# Substitutions in a nanobody against a DNA ligase BRCT domain

The target is the BRCT domain of DNA ligase from Petrotoga mobilis.

Target sequence: KLEGPLKGLVICQTGALSKMTRQEFAEYVESKGGTFSENVTKKTNILVVGENPGSKLDKAQSYGITIMSEEEFFDKYGES

Starting nanobody, numbered sequentially along the chain: QVQLQESGGGLVQPGGSLRLSCAASGLTSSINLASWYRQAPGKERELVATTLFSIGYTQYADSVKGRFTISRDNAKNTVSLQMNSLKPEDTAVYYCNLRALEGYDQLAYWGQGTQVTVSS

Backbone model:
Amino acid sequence: KLEGPLKGLVICQTGALSKMTRQEFAEYVESKGGTFSENVTKKTNILVVGENPGSKLDKAQSYGITIMSEEEFFDKYGES
Amino acid sequence: QVQLQESGGGLVQPGGSLRLSCAASGLTSSINLASWYRQAPGKERELVATTLFSIGYTQYADSVKGRFTISRDNAKNTVSLQMNSLKPEDTAVYYCNLRALEGYDQLAYWGQGTQVTVSS
């Protein structure tokens, strides 16, 4: 795995992001050392929320997974 | 230390209204997600309403849609649940859950609960 600020983090997405496509986001996550996951599981660390999120949000809350909007995610991980 | 103070519970007649409030003190991070849960005697705790503030997304349990409204009050660390057209089935202890981002983590804070009783 690549080194980066997301090393060791498993990241999932729900809803549509405004800044990039799902494929672009998955590639971004991997390029920063993280792992993109299609589904929320107990191993997921962060759920990034876009427009019209679905049932993944409920799952993330029940598992205690960090939930943040697209804007919040990129404010913390995307500037440099 | 972080403390959550819930208020607004009480006894109300069917059809009445109550406004619950949840205020945090000692919190240094911004709350980005708030939820209200409830638990009636002998039942499992259930999610009533949730909101993700930065995108304005709000979700309600089917049983309360159209009657309850979650909102943020003028203070950033205060969240409210307006409960209208209350029914005996809404009788429960209501819990506030506030979640705040800190770095890569999201910290969850729970209130001790406030009793809502709708007399039949």

All structures and binding effects described here are computed, and none has been measured.

1. Y57N, in the binder's CDR2, is evaluated for its effect on binding, and the prediction is unfavorable. The tyrosine ring lies against target P53, in a loop, and target L57, in a helix. The smaller, more polar asparagine reaches P53 but not L57. Giving up a ring beside this nonpolar surface may account for the loss. The starting sequence remains the working design.

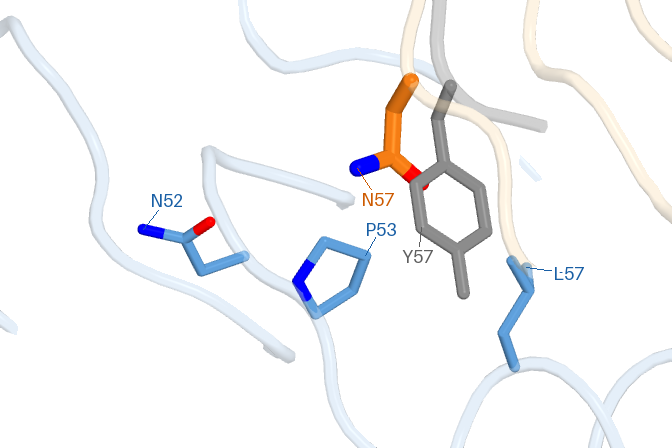
Y57N is shown beside target N52, P53 and L57, with the old side chain in gray, the new one in orange and target residues in blue. In every panel, a dashed line is a polar contact in that particular model; some don't hold up in repeat predictions, and the text doesn't count them.

2. Once Y104F is introduced in CDR3, the predicted interaction strengthens. The tyrosine rests against target Y77. Phenylalanine keeps that contact, also reaches target L9, I46 and K76, and forms a hydrogen bond from its backbone to target T66. Removing the hydroxyl probably lets the ring settle more easily among these largely nonpolar groups. Y104F enters the working design.

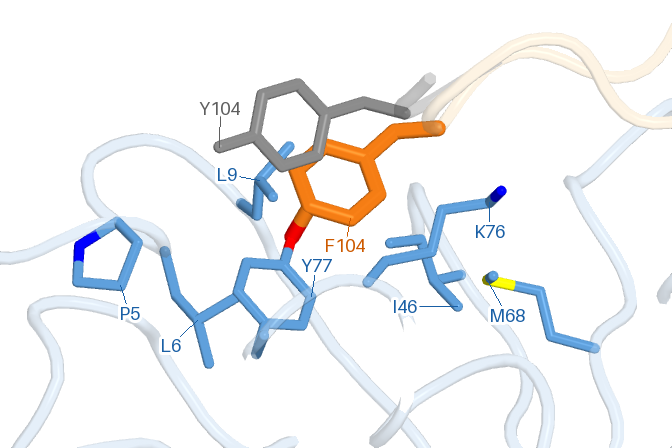
Y104F is shown among target residues including L9, I46, K76 and Y77.

3. Here L33I, in CDR1, keeps predicted binding about steady. Leucine and isoleucine both touch target I67, on a strand, so either isomer seems to supply the nonpolar contact. Elsewhere, binder S54 loses its hydrogen bond to target E72 at no evident net cost. The working design keeps L33.

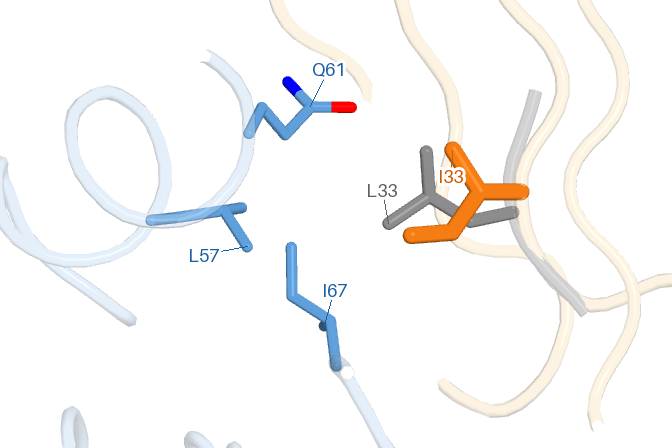
L33I is shown with target L57, Q61 and I67.

4. Modeling suggests that, upon I55P in CDR2, the binder roughly retains its affinity. Isoleucine only grazes target V49, G50 and S69, and proline only grazes S69. Neighboring binder S54 now bonds to target S69 through its backbone instead of its side chain and loses its bond to E72. Target L57 exchanges contact with binder Y57 for binder T50, while binder L47 meets target D58. These shifts appear to balance, and the substitution is not kept.

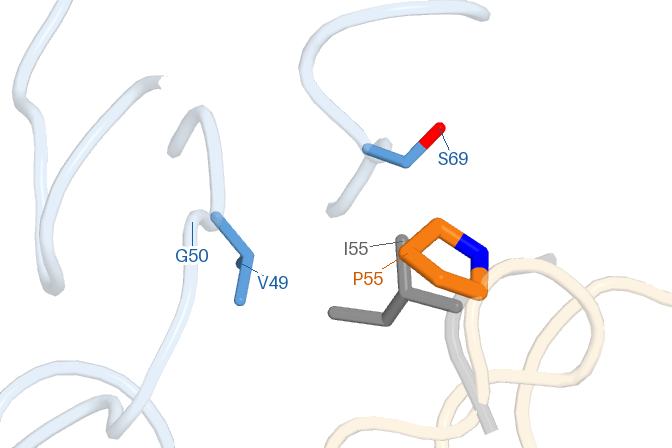
I55P is shown with target V49, G50 and S69.

5. I55E in CDR2 is evaluated together with R99K and G103L in CDR3, and the predicted effect is unfavorable. The new glutamate sits near target E71, another negative charge. Lysine trades the arginine's hydrogen bond to the backbone of target I65 for one to Q61, and position 103, previously in faint contact, gains a backbone bond to target K76. Other contacts shift too, with binder F104 leaving target L9. Charge repulsion and the lost I65 bond are plausible causes, but their effects cannot be separated. None of these substitutions is kept.

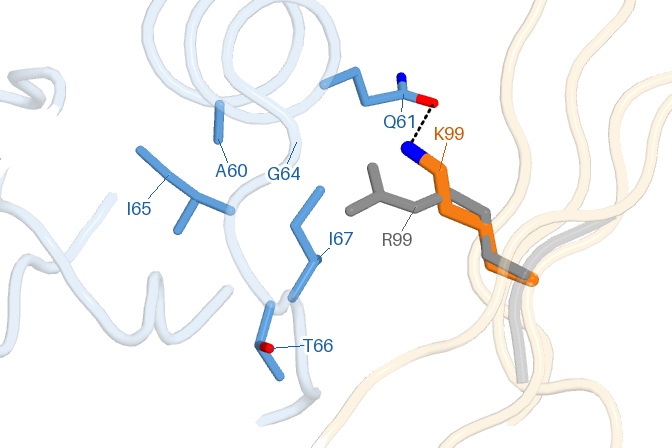
R99K is shown with target residues including Q61, G64 and I65.

6. What L101R does, basically, is reduce predicted binding sharply. This CDR3 leucine lies against target M68 and E72, where a strand and a helix come together. With arginine, no reliable arrangement of the complex emerges, so there are no new contacts to interpret. A positive charge might look attractive beside a glutamate, but the site probably depends on compact nonpolar packing. L101 stays.

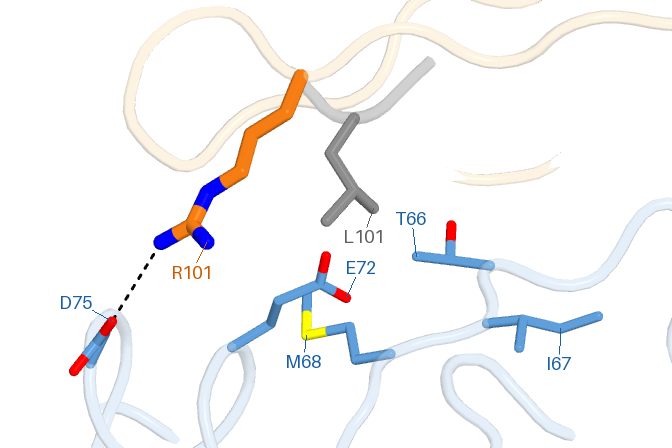
L101R is shown with target residues including M68, E72 and D75.

7. Once N32R is introduced in CDR1, the predicted interaction weakens greatly. Asparagine hydrogen bonds to the backbone of target I67 and to target E72, against which it also rests. The arginine variant cannot be placed on the target with any certainty. A short amide can both donate and accept hydrogen bonds at close range, and arginine is probably too long to take over this role. N32 stays.

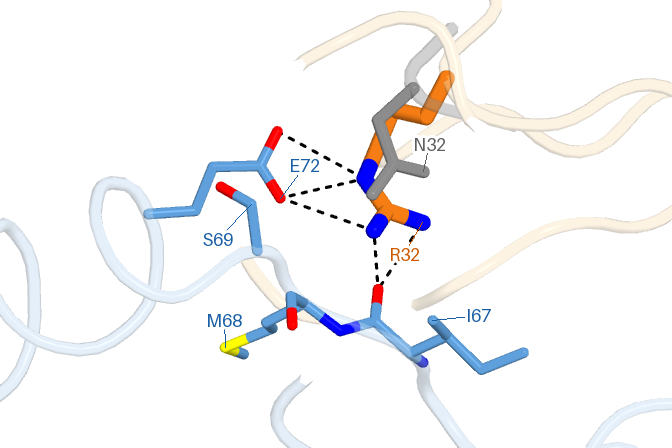
N32R is shown with target I67, M68, S69 and E72.

8. Here Y57H, in CDR2, raises predicted binding. Histidine holds the contact with target P53 and gives up the one with target L57. Meanwhile, binder L47 in the framework meets target D58, and binder Q59 bonds to the backbone of target G54. Asparagine also lost L57 in step 1, so that loss alone does not decide the outcome. A smaller ring may preserve packing against the proline while letting nearby residues approach. Y57H joins Y104F in the working design.

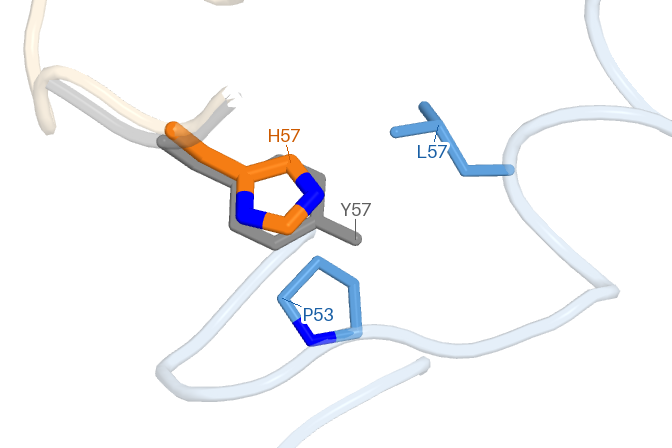
Y57H is shown with target P53 and L57.

9. Modeling suggests that, upon L52M and S54Q in CDR2 and D105G in CDR3, the binder gains affinity. Where leucine touches target V49, the longer, flexible methionine also reaches L57, I67 and S69. Serine bonds to target S69 and E72, whereas glutamine bonds to and lies against S69 and E71. Position 105 only skims target T66 with either residue. Binder G103 gains a backbone bond to target K76, while binder F104 loses its L9 contact and T66 bond. The fuller CDR2 contacts are a plausible source of the gain, though no substitution is tested alone. All three are carried forward.

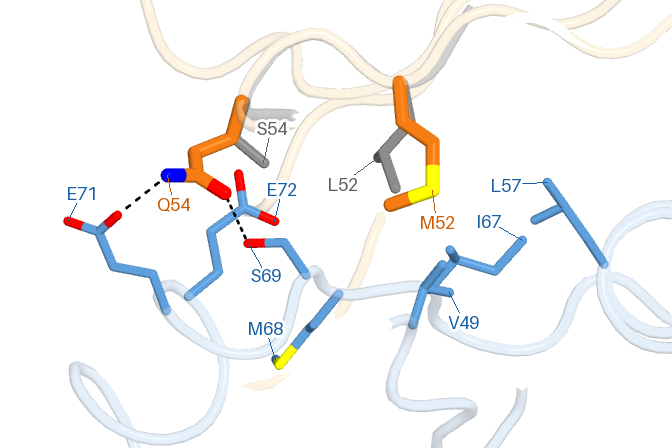
L52M and S54Q are shown with target residues including V49, L57, I67, S69 and E71.

10. What T50V does in CDR2 is cut predicted binding by a large margin. The threonine hydroxyl hydrogen bonds to target Q61, on a helix. Valine has nearly the same shape, with a methyl in place of that hydroxyl, and makes only glancing contact with target L57 and Q61. The contacts that binder L47 and Q59 gained in step 8 also disappear. Such a small chemical change points to the hydroxyl as the important feature, and T50 stays.

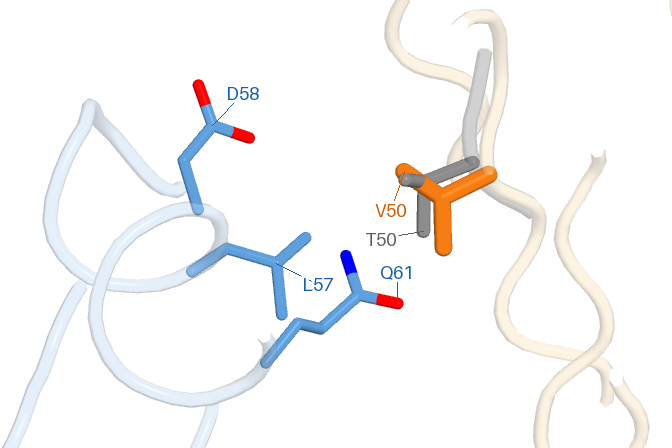
T50V is shown with target L57, D58 and Q61.

11. S35T, in CDR1, is evaluated next, and the computed effect on binding is unfavorable. Both serine and threonine hydrogen bond to target Q61, so the contacts do not explain the difference. The added methyl may be awkward to accommodate, but that is conjecture. The working design keeps S35.

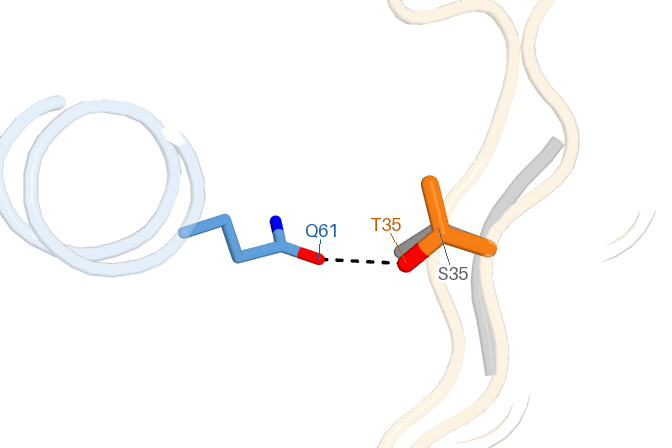
S35T is shown with target Q61.

12. Once Q59N is introduced in CDR2, the modeled interaction weakens. Glutamine hydrogen bonds to target D58 and to the backbone of target G54. Asparagine offers the same amide on a chain shorter by one carbon, makes neither bond and merely brushes D58. Reach appears to matter here as well as the chemical group, and Q59 stays.

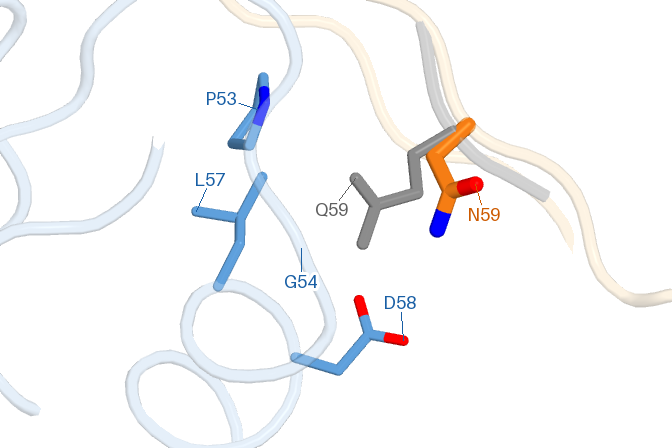
Q59N is shown with target P53, G54, L57 and D58.

13. Here the CDR2 reversions Q54S and H57Y, combined with R99Q in CDR3, lower predicted binding greatly. Serine bonds to target E72 in place of S69 and E71. Tyrosine regains target L57, while binder M52 loses it and binder Q59 loses its bond to target G54. Glutamine at 99 fails to make the arginine's bond to the backbone of target I65. With parts of earlier gains undone as well, the drop cannot be assigned to R99Q alone. The working design is unchanged.

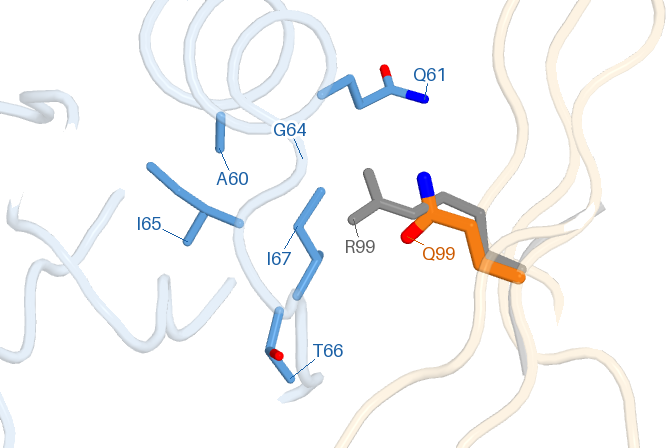
R99Q is shown with target residues including Q61, I65 and I67.

14. Modeling suggests that, upon L33F in CDR1, the binder loses a great deal of affinity. Leucine touches target I67, and phenylalanine extends to L57 and Q61 as well. However, binder L47 parts from target D58, and binder Q59 loses its bond to target G54. Since isoleucine is tolerated in step 3, the likely problem is bulk, with the ring pushing neighboring surfaces apart. A residue can gain contacts while the interface as a whole suffers. L33 stays.

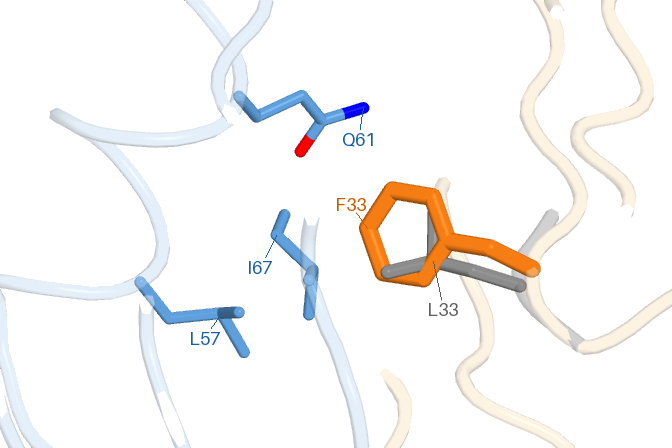
L33F is shown with target L57, Q61 and I67.

15. What R99M, F104L and Q106Y do together in CDR3 is reduce predicted binding severely. In the working design, R99 and Q106 hydrogen bond to the target backbone at I65 and I67, respectively. Q106 also rests on target T66, and F104 on target K76 and Y77. The variant yields no trustworthy bound structure. Replacing these polar groups and an aromatic ring at once probably removes much of the loop's hold, though the share of each is unknown. None is kept.

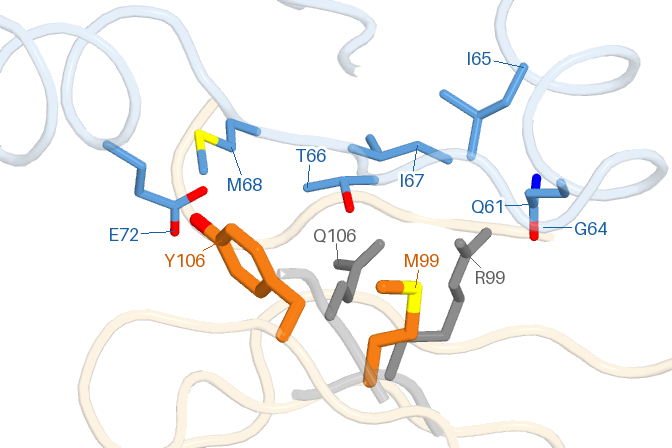
Q106Y and R99M are laid onto the earlier design's pose, near target residues including I65, T66 and I67.

16. Q106R, in CDR3, is evaluated alone, and the prediction is strongly unfavorable. Glutamine lies along target T66 and bonds to the backbone of I67, while the way the arginine variant would sit remains unresolved. Arginine can donate hydrogen bonds too, but its length and charge may fit poorly against this strand. A change at this position is thus enough for a large predicted loss, and Q106 stays.

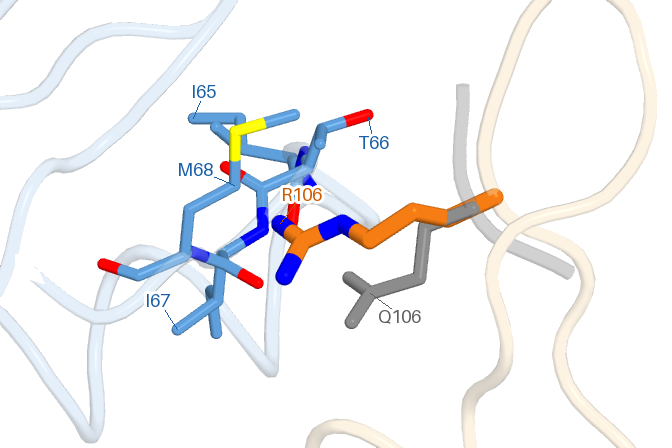
Q106R is laid onto the earlier design's pose, beside target I65, T66, I67 and M68.

17. Once I55E in CDR2 and F104Y and Q106E in CDR3 are introduced, the predicted interaction weakens drastically. The modeled complex is too uncertain to read, so any explanation rests on earlier contacts. Glutamate at 106 lacks the amide hydrogens that glutamine probably donates to the backbone of target I67. Glutamate at 55 may again face target E71, and tyrosine at 104 reverses the favorable substitution of step 2. Any of these could contribute, and none is kept.

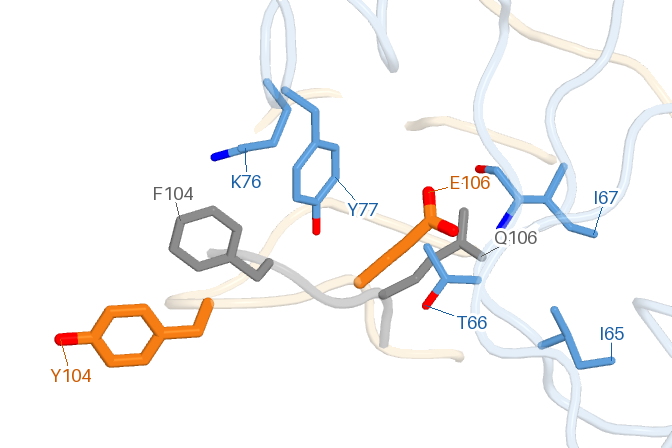
Q106E and F104Y are laid onto the earlier design's pose, beside target I65, T66, I67, K76 and Y77.

18. Here N32K, in CDR1, lowers predicted binding steeply. Asparagine links the backbone of target I67 with target E72, and with lysine the binder finds no dependable position. As with arginine in step 7, a possible salt bridge to E72 apparently cannot make up for losing the short, neutral amide. N32 stays.

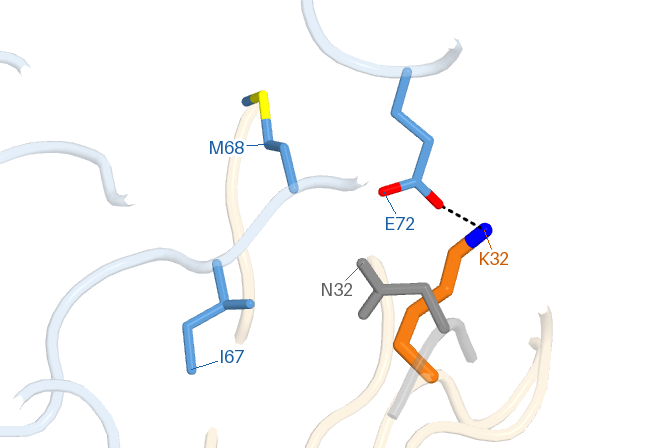
N32K is shown with target I67, M68 and E72.

The best design overall is the working design from step 9, which carries L52M, S54Q, Y57H, Y104F and D105G. It is predicted to bind far better than the starting nanobody, and its modeled interface is well defined.

Final sequence: QVQLQESGGGLVQPGGSLRLSCAASGLTSSINLASWYRQAPGKERELVATTMFQIGHTQYADSVKGRFTISRDNAKNTVSLQMNSLKPEDTAVYYCNLRALEGFGQLAYWGQGTQVTVSS

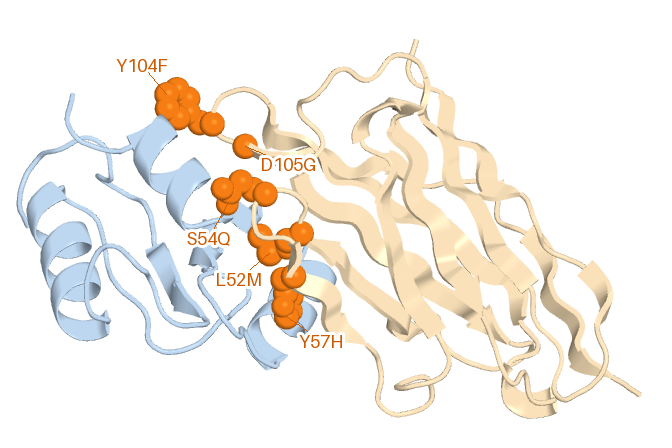
The whole final complex is shown with the target in pale blue, the binder in pale orange and the side chains that differ from the start as orange spheres.

Against this target, the predictions favor a binder that hydrogen bonds to the backbone at target I65 and I67, using R99, N32 and Q106. The evidence is clearest for the neutral amides at binder positions 32 and 106, since R99 is only changed alongside other residues. Target Q61 is best served by the small hydroxyl side chains of binder S35 and T50, and target G54 and D58 by the full reach of binder Q59.

Around these bonds, the predictions favor medium aliphatic side chains at binder positions 33 and 101, phenylalanine at 104 against target K76 and Y77, and histidine at 57 against target P53. Binder M52, Q54 and G105 are favored as a set, with the first two making the substantial contacts. The predictions argue against long, positively charged side chains at binder positions 32, 101 and 106, even where a target glutamate is close by, and less certainly against a negative charge at 55. They also disfavor adding bulk at 33 or 35, shortening the side chain at 59, and removing the hydroxyl at 50.